The target is a DUF305 domain-containing protein from an unclassified Azospirillum: MVQGGSMSNSPGSQAMMGSMRKMQQSMMTQPMTGDTDHDFASLMREHHRGAVDMARAELQNGRDPELQKLARKIITGQEKEIGQLGRWLACHLAKPLQS

The starting design is an antibody Fv: VH: EVQLVESGGGLVQPGGSLRLSCAASGFDEDNPYVHWVRQAPGKGLEWVASISLWSGYTYYADSVKGRFTISADTSKNTAYLQMNSLRAEDTAVYYCARTKFFEDSTSLWLLAYWGQGTLVTVSS VL: DIQMTQSPSSLSASVGDRVTITCRASQSINNNFAWYQQKPGKAPKLLIYSASNLYSGVPSRFSGSRSGTDFTLTISSLQPEDFATYYCQQENIYSVTFGQGTKVEIK

Co-folded model of the target and the binder:
Amino acid sequence: MVQGGSMSNSPGSQAMMGSMRKMQQSMMTQPMTGDTDHDFASLMREHHRGAVDMARAELQNGRDPELQKLARKIITGQEKEIGQLGRWLACHLAKPLQS
Amino acid sequence: EVQLVESGGGLVQPGGSLRLSCAASGFDEDNPYVHWVRQAPGKGLEWVASISLWSGYTYYADSVKGRFTISADTSKNTAYLQMNSLRAEDTAVYYCARTKFFEDSTSLWLLAYWGQGTLVTVSS
Amino acid sequence: DIQMTQSPSSLSASVGDRVTITCRASQSINNNFAWYQQKPGKAPKLLIYSASNLYSGVPSRFSGSRSGTDFTLTISSLQPEDFATYYCQQENIYSVTFGQGTKVEIK
């Protein structure tokens, strides 16, 4: 992400760029374990949080009816998946390795 | 039928704490949002906090950030508002509200369902 | 933050009058806007969602409209049961703001 000399002057575009920056930072700070299932769940949850934030910016600032319907579907679908990924991570971390 | 029942209100001294509960029943809605809205005596409505039961995201009004925590136990169909460092201006009836999605709307936080409210009084 | 400026703060009208209440958002909120009715001692009830859609069971004498950031609630022929306080609401995913309310009194 480049914070640079050309920023959108619309509130919607600014909100989307902010969401992208937060998502990238959050994904970069996830510890990678080498376990593909864990790393997928961890990274995908952060990706979904960013997508939800972008879709919320569309609902607040956008005008196109088709994109607004899609944005609501993105939010509801990906919030469910965020919950599923989070529960998997908590359950996986809560179970001890067999001794 | 949808019912929301708040509890846990009462009299507390400034600086004290209370935990409010909102028990839900009869929900068949595919909508995850729970809200707390308060109303000081003789005053208007003020949104306090919201949570998504799916994602766990929480949202707070600036007036309560850092002092209040919204949470939920989905196995009990109950949301909570932990209120710490209470001030006189927190005195209000606290309503629990739930959202409804409408097919002809893209709005996410339409407060279609409300409880009866629980009174919190913060006074010496 | 999005501010909702509601007017008037109170009004008195006779049964049968046309009543208009306005609410202005400090910035664009599209149709993320609702009206609520609250009677003394009761919780608010949703009246109108998405600026102009009547919620189930709301009488057709209630209507809502939007022009840019200006929103209007109209009661075409005021009835005795319409004595209440009316609140507008914007619903930004990151925050919710209510107007300060309009108390409608029947003469």

The site is largely helical and rich in charge. The heavy chain lies along the target's Gln68 to Ile82 and reaches Arg49 and Arg56, while the light chain meets the helix end around Leu59 and Gln60. Residues are numbered sequentially along each chain. All structures and effects on binding here are computed predictions, not measurements.

## Step 1: Two CDR-H2 serines

Problem: What does heavy-chain Ser52→Asn/Ser55→Lys do?

Solution: The pair is predicted to be strongly deleterious. Ser52 donates a hydrogen bond to the target's Glu79, and Ser55 rests against Glu79 and Ile82. Larger side chains may crowd this spot, but the variant has no reliable pose to check.

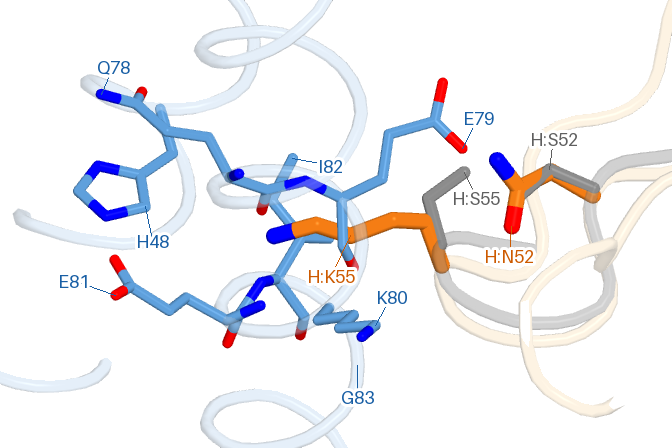
Heavy-chain Ser52→Asn/Ser55→Lys overlaid on the earlier pose near Glu79 and Ile82, with old side chains gray, new ones orange and target residues blue. Only one of the repeated predictions is pictured each time, with dashes for its possible hydrogen bonds; the description keeps to bonds found in a majority of the models.

## Step 2: CDR-H2 and CDR-L3

Problem: How does heavy-chain Ser52→Gln/light-chain Asn92→Glu fare?

Solution: This too is predicted to be strongly deleterious, and its placement is uncertain. Glutamine may be too long to copy serine's bond to the target's Glu79, or the new charge may be unwelcome where Asn92 meets the target's Gln60.

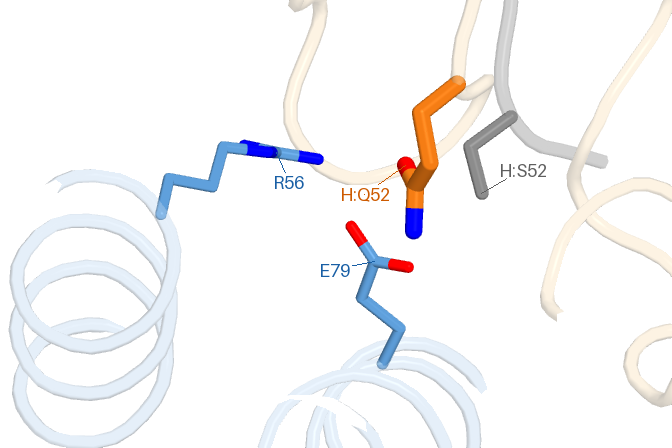
Heavy-chain Ser52→Gln with the target's Arg56 and Glu79.

## Step 3: Arginine in CDR-L1

Problem: Does light-chain Asn32→Arg change anything?

Solution: The substitution is predicted to be neutral. Asn32 only grazes the target's Leu59, whereas arginine lies against it and hydrogen-bonds to its backbone and to Gln68. Losses elsewhere, including light-chain Asn30's bond to the target's Gly62, may cancel the gain.

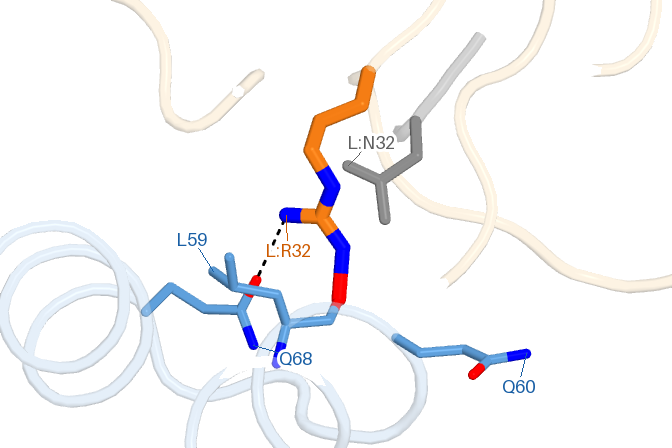
Light-chain Asn32→Arg with the target's Leu59, Gln60 and Gln68.

## Step 4: Two CDR-H2 tyrosines

Problem: What follows from heavy-chain Tyr57→Asn/Tyr59→Ser?

Solution: The predicted effect is neutral. Asn57 keeps tyrosine's contact with the target's Arg49 and adds a hydrogen bond. Ser59 lets go of the target's Arg56, but heavy-chain Leu108 and Trp109 now lean on it, so neither ring seems essential.

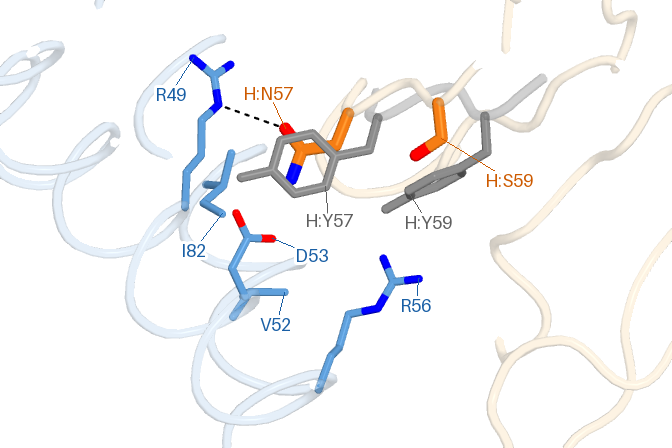
Heavy-chain Tyr57→Asn/Tyr59→Ser with the target's Arg49, Asp53 and Arg56.

## Step 5: Neighbors in CDR-H3

Problem: And heavy-chain Ser107→Asp/Leu108→Tyr?

Solution: Together they are predicted to be deleterious. Ser107 only brushes the target's Arg72, but Leu108 nestles among Leu59, Arg72 and Ile75. Tyrosine may be too bulky there, though without a dependable pose or separate tests the cause stays open.

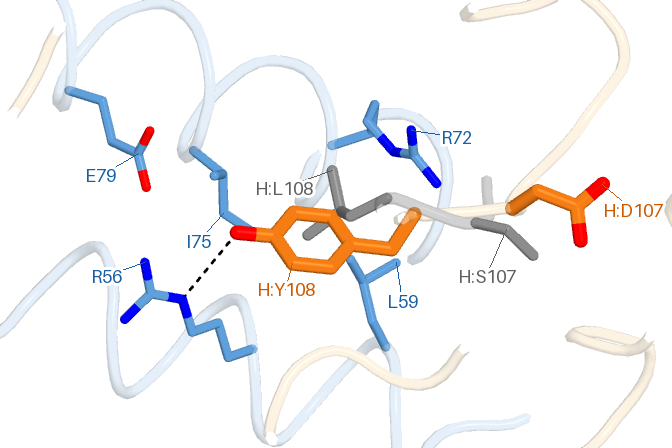
Heavy-chain Ser107→Asp/Leu108→Tyr with the target's Leu59, Arg72 and Ile75.

## Step 6: Glycine in CDR-L3

Problem: What is the effect of light-chain Asn92→Gly?

Solution: It is predicted to be beneficial, giving the best design so far. Glycine gives up most of asparagine's contact with the target's Gln60, but light-chain Ile93 moves against Gln60 and Tyr94 hydrogen-bonds to the target's Asp53. Removing the side chain may let the loop settle better, even as heavy-chain Tyr59 releases the target's Arg56.

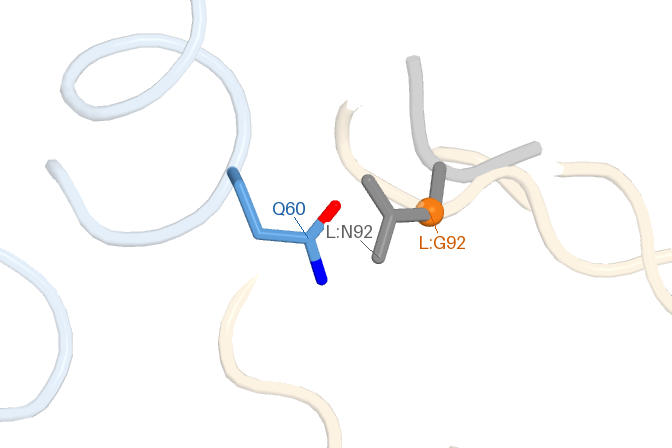
Light-chain Asn92→Gly with the target's Gln60.

## Step 7: The CDR-H2 tryptophan

Problem: With Gly92 carried forward, how does heavy-chain Trp54→Asp do?

Solution: The prediction is neutral. Tryptophan covers the target's Thr76, Glu79 and Lys80 and forms a backbone hydrogen bond with Gly83. Aspartate loses Thr76 and Gly83 but makes a salt bridge with Lys80, apparently an even trade.

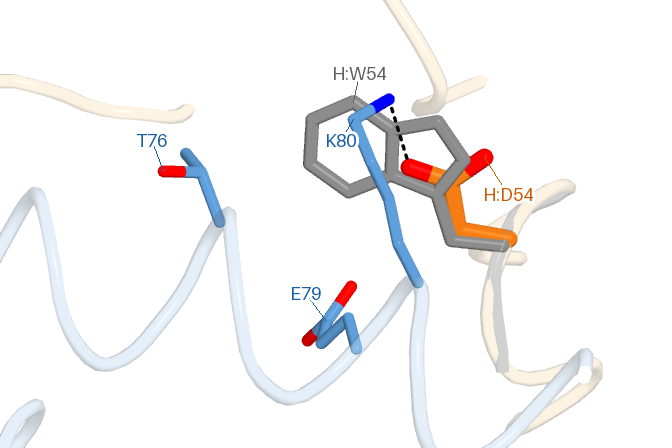
Heavy-chain Trp54→Asp with the target's Thr76, Glu79 and Lys80.

## Step 8: Threonine in CDR-L1

Problem: Does light-chain Ile29→Thr matter?

Solution: It is predicted to be neutral. Either side chain scarcely reaches the target's Gln60, so the added polarity probably has little to act on.

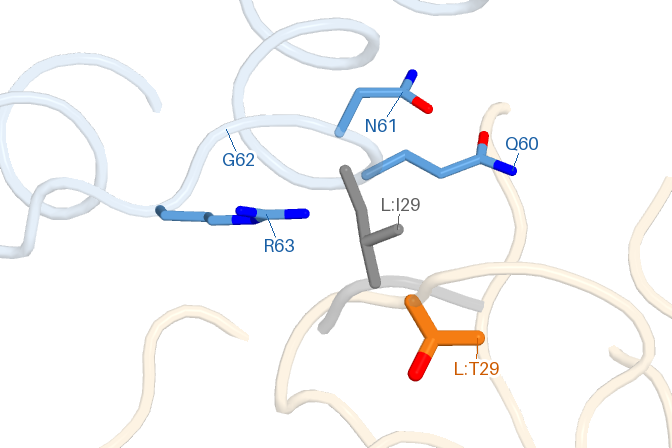
Light-chain Ile29→Thr with the target's Gln60, Asn61 and Gly62.

## Step 9: Valine in CDR-H3

Problem: What happens with heavy-chain Phe101→Val?

Solution: Again the predicted effect is neutral. Phenylalanine lies against the target's Arg72 and Thr76, while valine only skims Arg72. Light-chain Asn30 and Asn32 gain hydrogen bonds to the target's backbone, which may compensate.

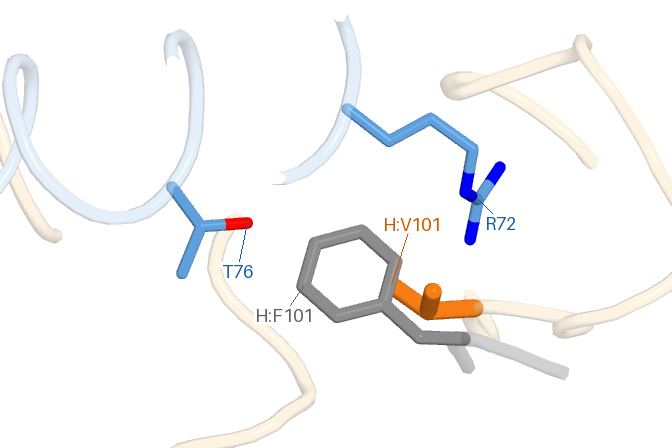
Heavy-chain Phe101→Val with the target's Arg72 and Thr76.

## Step 10: Two heavy-chain aromatics

Problem: How about heavy-chain Trp54→Leu/Phe101→Trp?

Solution: This combination is predicted to be deleterious. Both positions lose the target's Thr76, and heavy-chain Tyr33 no longer rests on the target's Glu79. Each position has already shed Thr76 harmlessly, so the combined loss or the disturbance at Glu79 may be responsible.

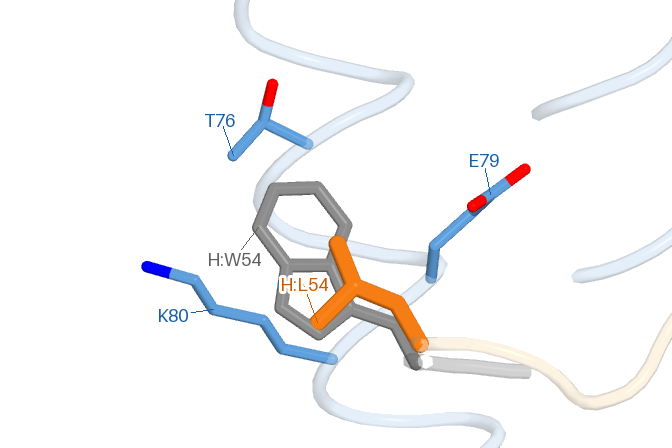
Heavy-chain Trp54→Leu with the target's Thr76, Glu79 and Lys80.

## Step 11: CDR-H2 and CDR-L1

Problem: What comes of heavy-chain Ser52→Asn/light-chain Gln27→Asp?

Solution: The pair is predicted to be deleterious and yields no trustworthy pose. Gln27 is marginal, just grazing the target's Pro11. Suspicion falls on losing Ser52's bond to the target's Glu79, since every replacement of that serine has fared poorly, though always alongside another substitution.

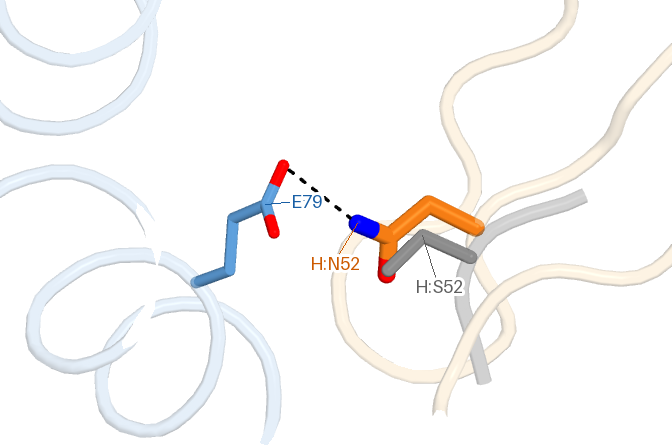
Heavy-chain Ser52→Asn with the target's Glu79.

## Step 12: Both CDR3 loops

Problem: What does heavy-chain Phe101→Leu/light-chain Ile93→Glu bring?

Solution: It is predicted to be beneficial and becomes the best design so far. Leu101 keeps the target's Arg72 but not Thr76, and Glu93 surrenders isoleucine's hold on Arg56 and most of its contact with Gln60. The gain may be indirect: heavy-chain Thr106 now presses against Arg72, and the Ser107 backbone hydrogen-bonds to it. Neither substitution can claim sole credit.

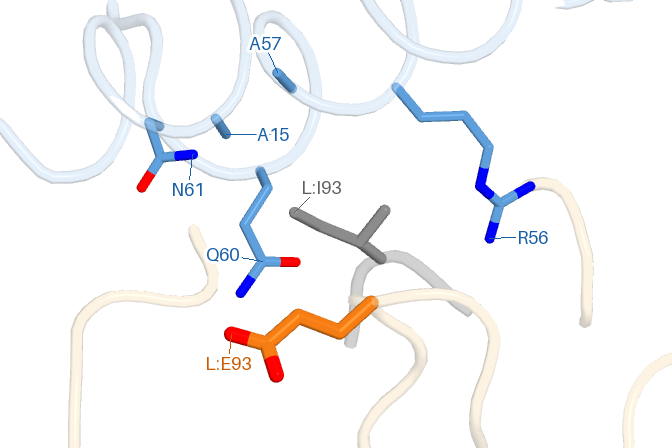
Light-chain Ile93→Glu with the target's Arg56, Gln60 and Asn61.

## Step 13: CDR-H2 and CDR-H3

Problem: On this new background, how does heavy-chain Ser55→Tyr/Phe102→Leu fare?

Solution: The prediction is strongly deleterious, with no convincing pose. Phe102 binds the target's Arg72 through its backbone, which leucine could also do. A large ring replacing Ser55 beside the target's Glu79 and Ile82 is the likelier problem.

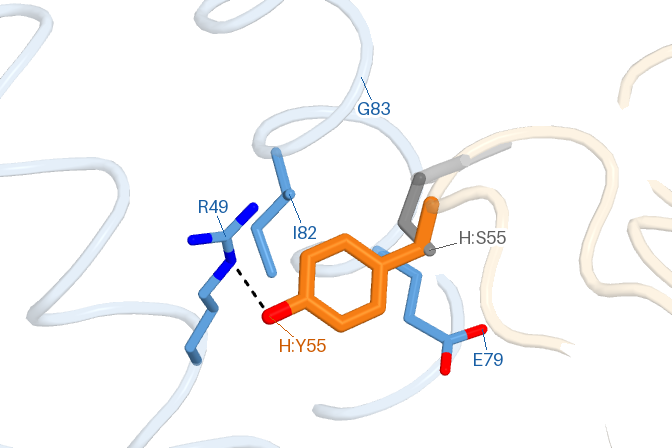
Heavy-chain Ser55→Tyr with the target's Arg49, Glu79 and Ile82.

## Step 14: An isomer in CDR-H3

Problem: Does heavy-chain Leu101→Ile make a difference?

Solution: It is predicted to be deleterious. Isoleucine largely withdraws from the target's Arg72, and the contacts that heavy-chain Thr106 and Ser107 gained there vanish. Leucine's shape may support that arrangement, which would also explain why valine cost nothing before it had formed.

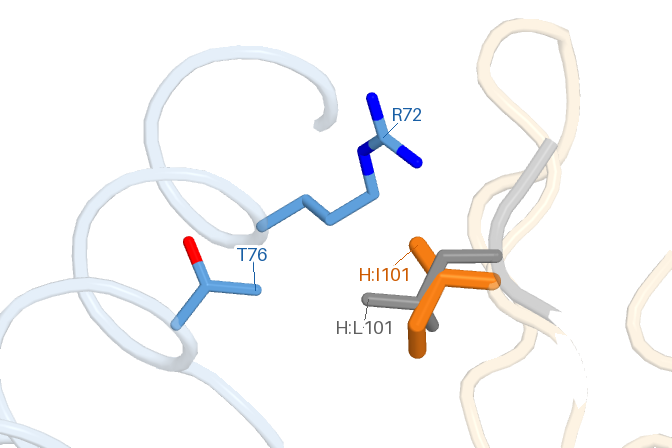
Heavy-chain Leu101→Ile with the target's Arg72 and Thr76.

## Step 15: A leucine in each chain

Problem: What about heavy-chain Phe102→Leu/light-chain Asn32→Leu?

Solution: The pair is predicted to be beneficial and is carried forward. Leu102 preserves the backbone bond to the target's Arg72. Leu32 trades a hydrogen bond to the target's Leu59 backbone for packing against Leu59 and Gln60, and light-chain Ser28 gains a bond to Gln60's backbone. Nonpolar contact plausibly suits this patch, but the two effects cannot be separated.

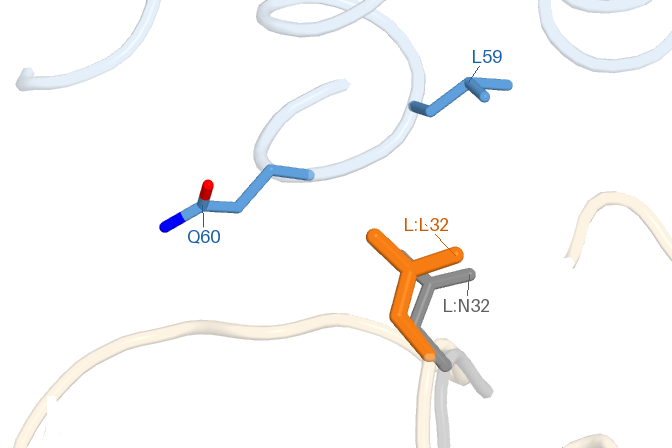
Light-chain Asn32→Leu with the target's Leu59 and Gln60.

## Step 16: CDR-H1 and CDR-L3

Problem: What is the result of heavy-chain Tyr33→Phe/light-chain Gly92→Glu?

Solution: It is predicted to be strongly deleterious. Lacking the hydroxyl, Phe33 loses both the hydrogen bond and the packing with the target's Glu79. Glu92, like glycine, makes little contact, and light-chain Ser28 and Asn30 loosen their grip on the target's Gln60. Either side could account for the drop.

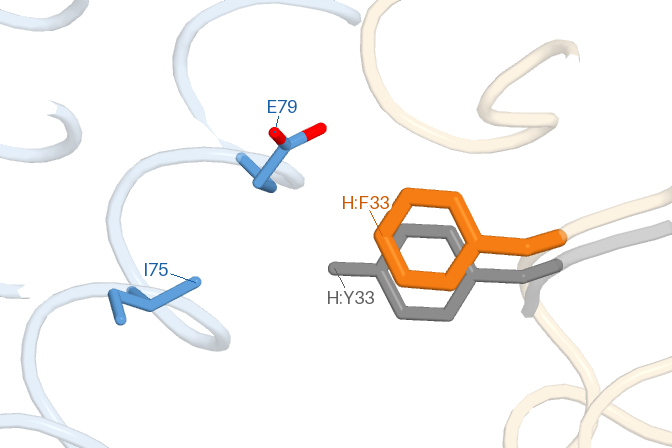
Heavy-chain Tyr33→Phe with the target's Ile75 and Glu79.

## Step 17: Tyrosine in CDR-H2

Problem: What does heavy-chain Ser55→Tyr do alone?

Solution: By itself it is predicted to be strongly deleterious. Tyrosine keeps serine's contacts with the target's Glu79 and Ile82 and even hydrogen-bonds to Glu79. However, heavy-chain Ser52 loses its own bond to Glu79 and Tyr33 its packing, suggesting that the ring displaces better partners.

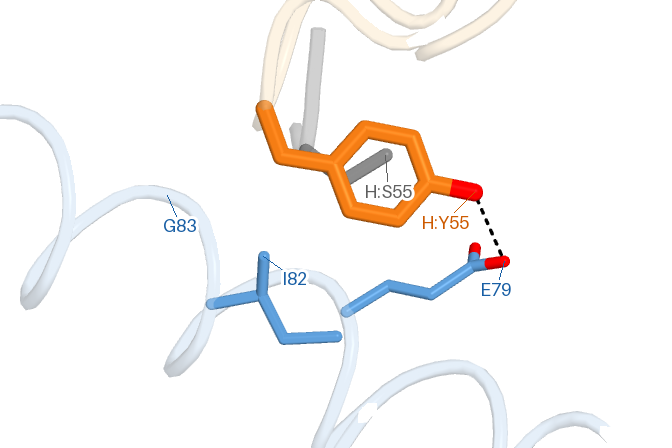
Heavy-chain Ser55→Tyr with the target's Glu79, Ile82 and Gly83.

## Step 18: Two light-chain aspartates

Problem: How does light-chain Leu32→Asp/Glu91→Asp perform?

Solution: The predicted effect is strongly deleterious, and no pose is reliable. Glu91 hardly reaches the target's Arg56, while Leu32 sits against Leu59 and Gln60. A negative charge beside that leucine and its backbone carbonyl is the more likely cause.

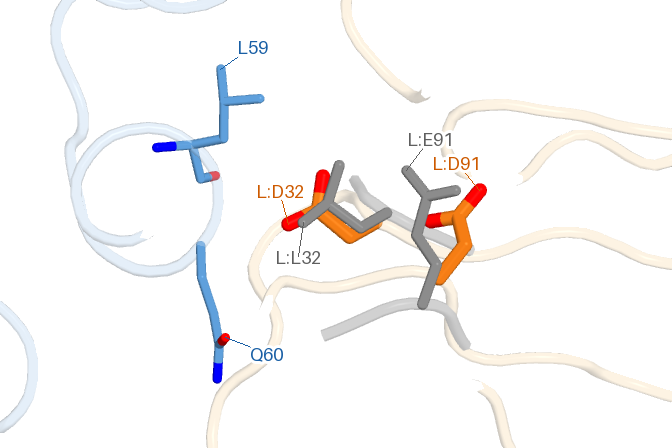
Light-chain Leu32→Asp/Glu91→Asp overlaid on the earlier pose, with the target's Leu59 and Gln60.

## What this target wants

The best design overall comes from step 15: VH: EVQLVESGGGLVQPGGSLRLSCAASGFDEDNPYVHWVRQAPGKGLEWVASISLWSGYTYYADSVKGRFTISADTSKNTAYLQMNSLRAEDTAVYYCARTKLLEDSTSLWLLAYWGQGTLVTVSS VL: DIQMTQSPSSLSASVGDRVTITCRASQSINNLFAWYQQKPGKAPKLLIYSASNLYSGVPSRFSGSRSGTDFTLTISSLQPEDFATYYCQQEGEYSVTFGQGTKVEIK

It carries heavy-chain Phe101→Leu/Phe102→Leu and light-chain Asn32→Leu/Asn92→Gly/Ile93→Glu. Its predicted binding is far better than the starting design's, with moderate confidence in the interface.

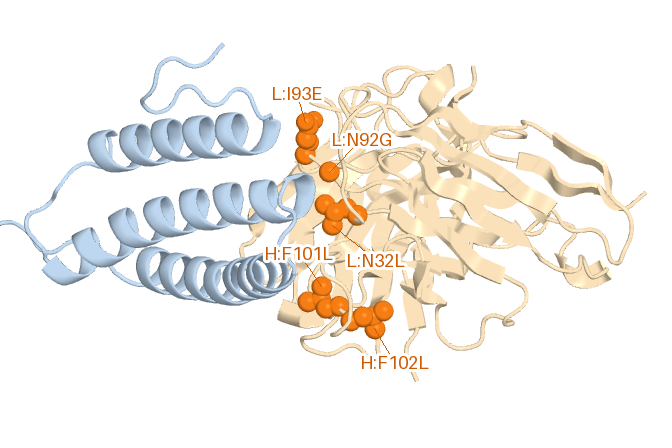
The final complex, with the target pale blue, the binder pale orange and side chains that differ from the start as orange spheres.

Around the target's Glu79, the predictions favor hydroxyl donors in a close fit: heavy-chain Tyr33 and Ser52, with a small Ser55 alongside. Nearby, position 54 accepts either tryptophan or an aspartate paired with the target's Lys80.

At the target's Arg72, they favor backbone hydrogen bonds from heavy-chain 102, 105 and 107, with leucine rather than isoleucine at 101 and Leu108 against the target's Ile75.

Around the target's Leu59 and Gln60, they favor leucine at light-chain 32, polar Ser28 and Asn30 bonding to the target's backbone, and glycine at 92, with Tyr94 reaching the target's Asp53.

The clearest thing to avoid is bulk at heavy-chain 55. Replacing heavy-chain Ser52, Tyr33 or Leu108, or placing acids at light-chain 32 or 92, also looks risky, though that evidence comes only from paired substitutions.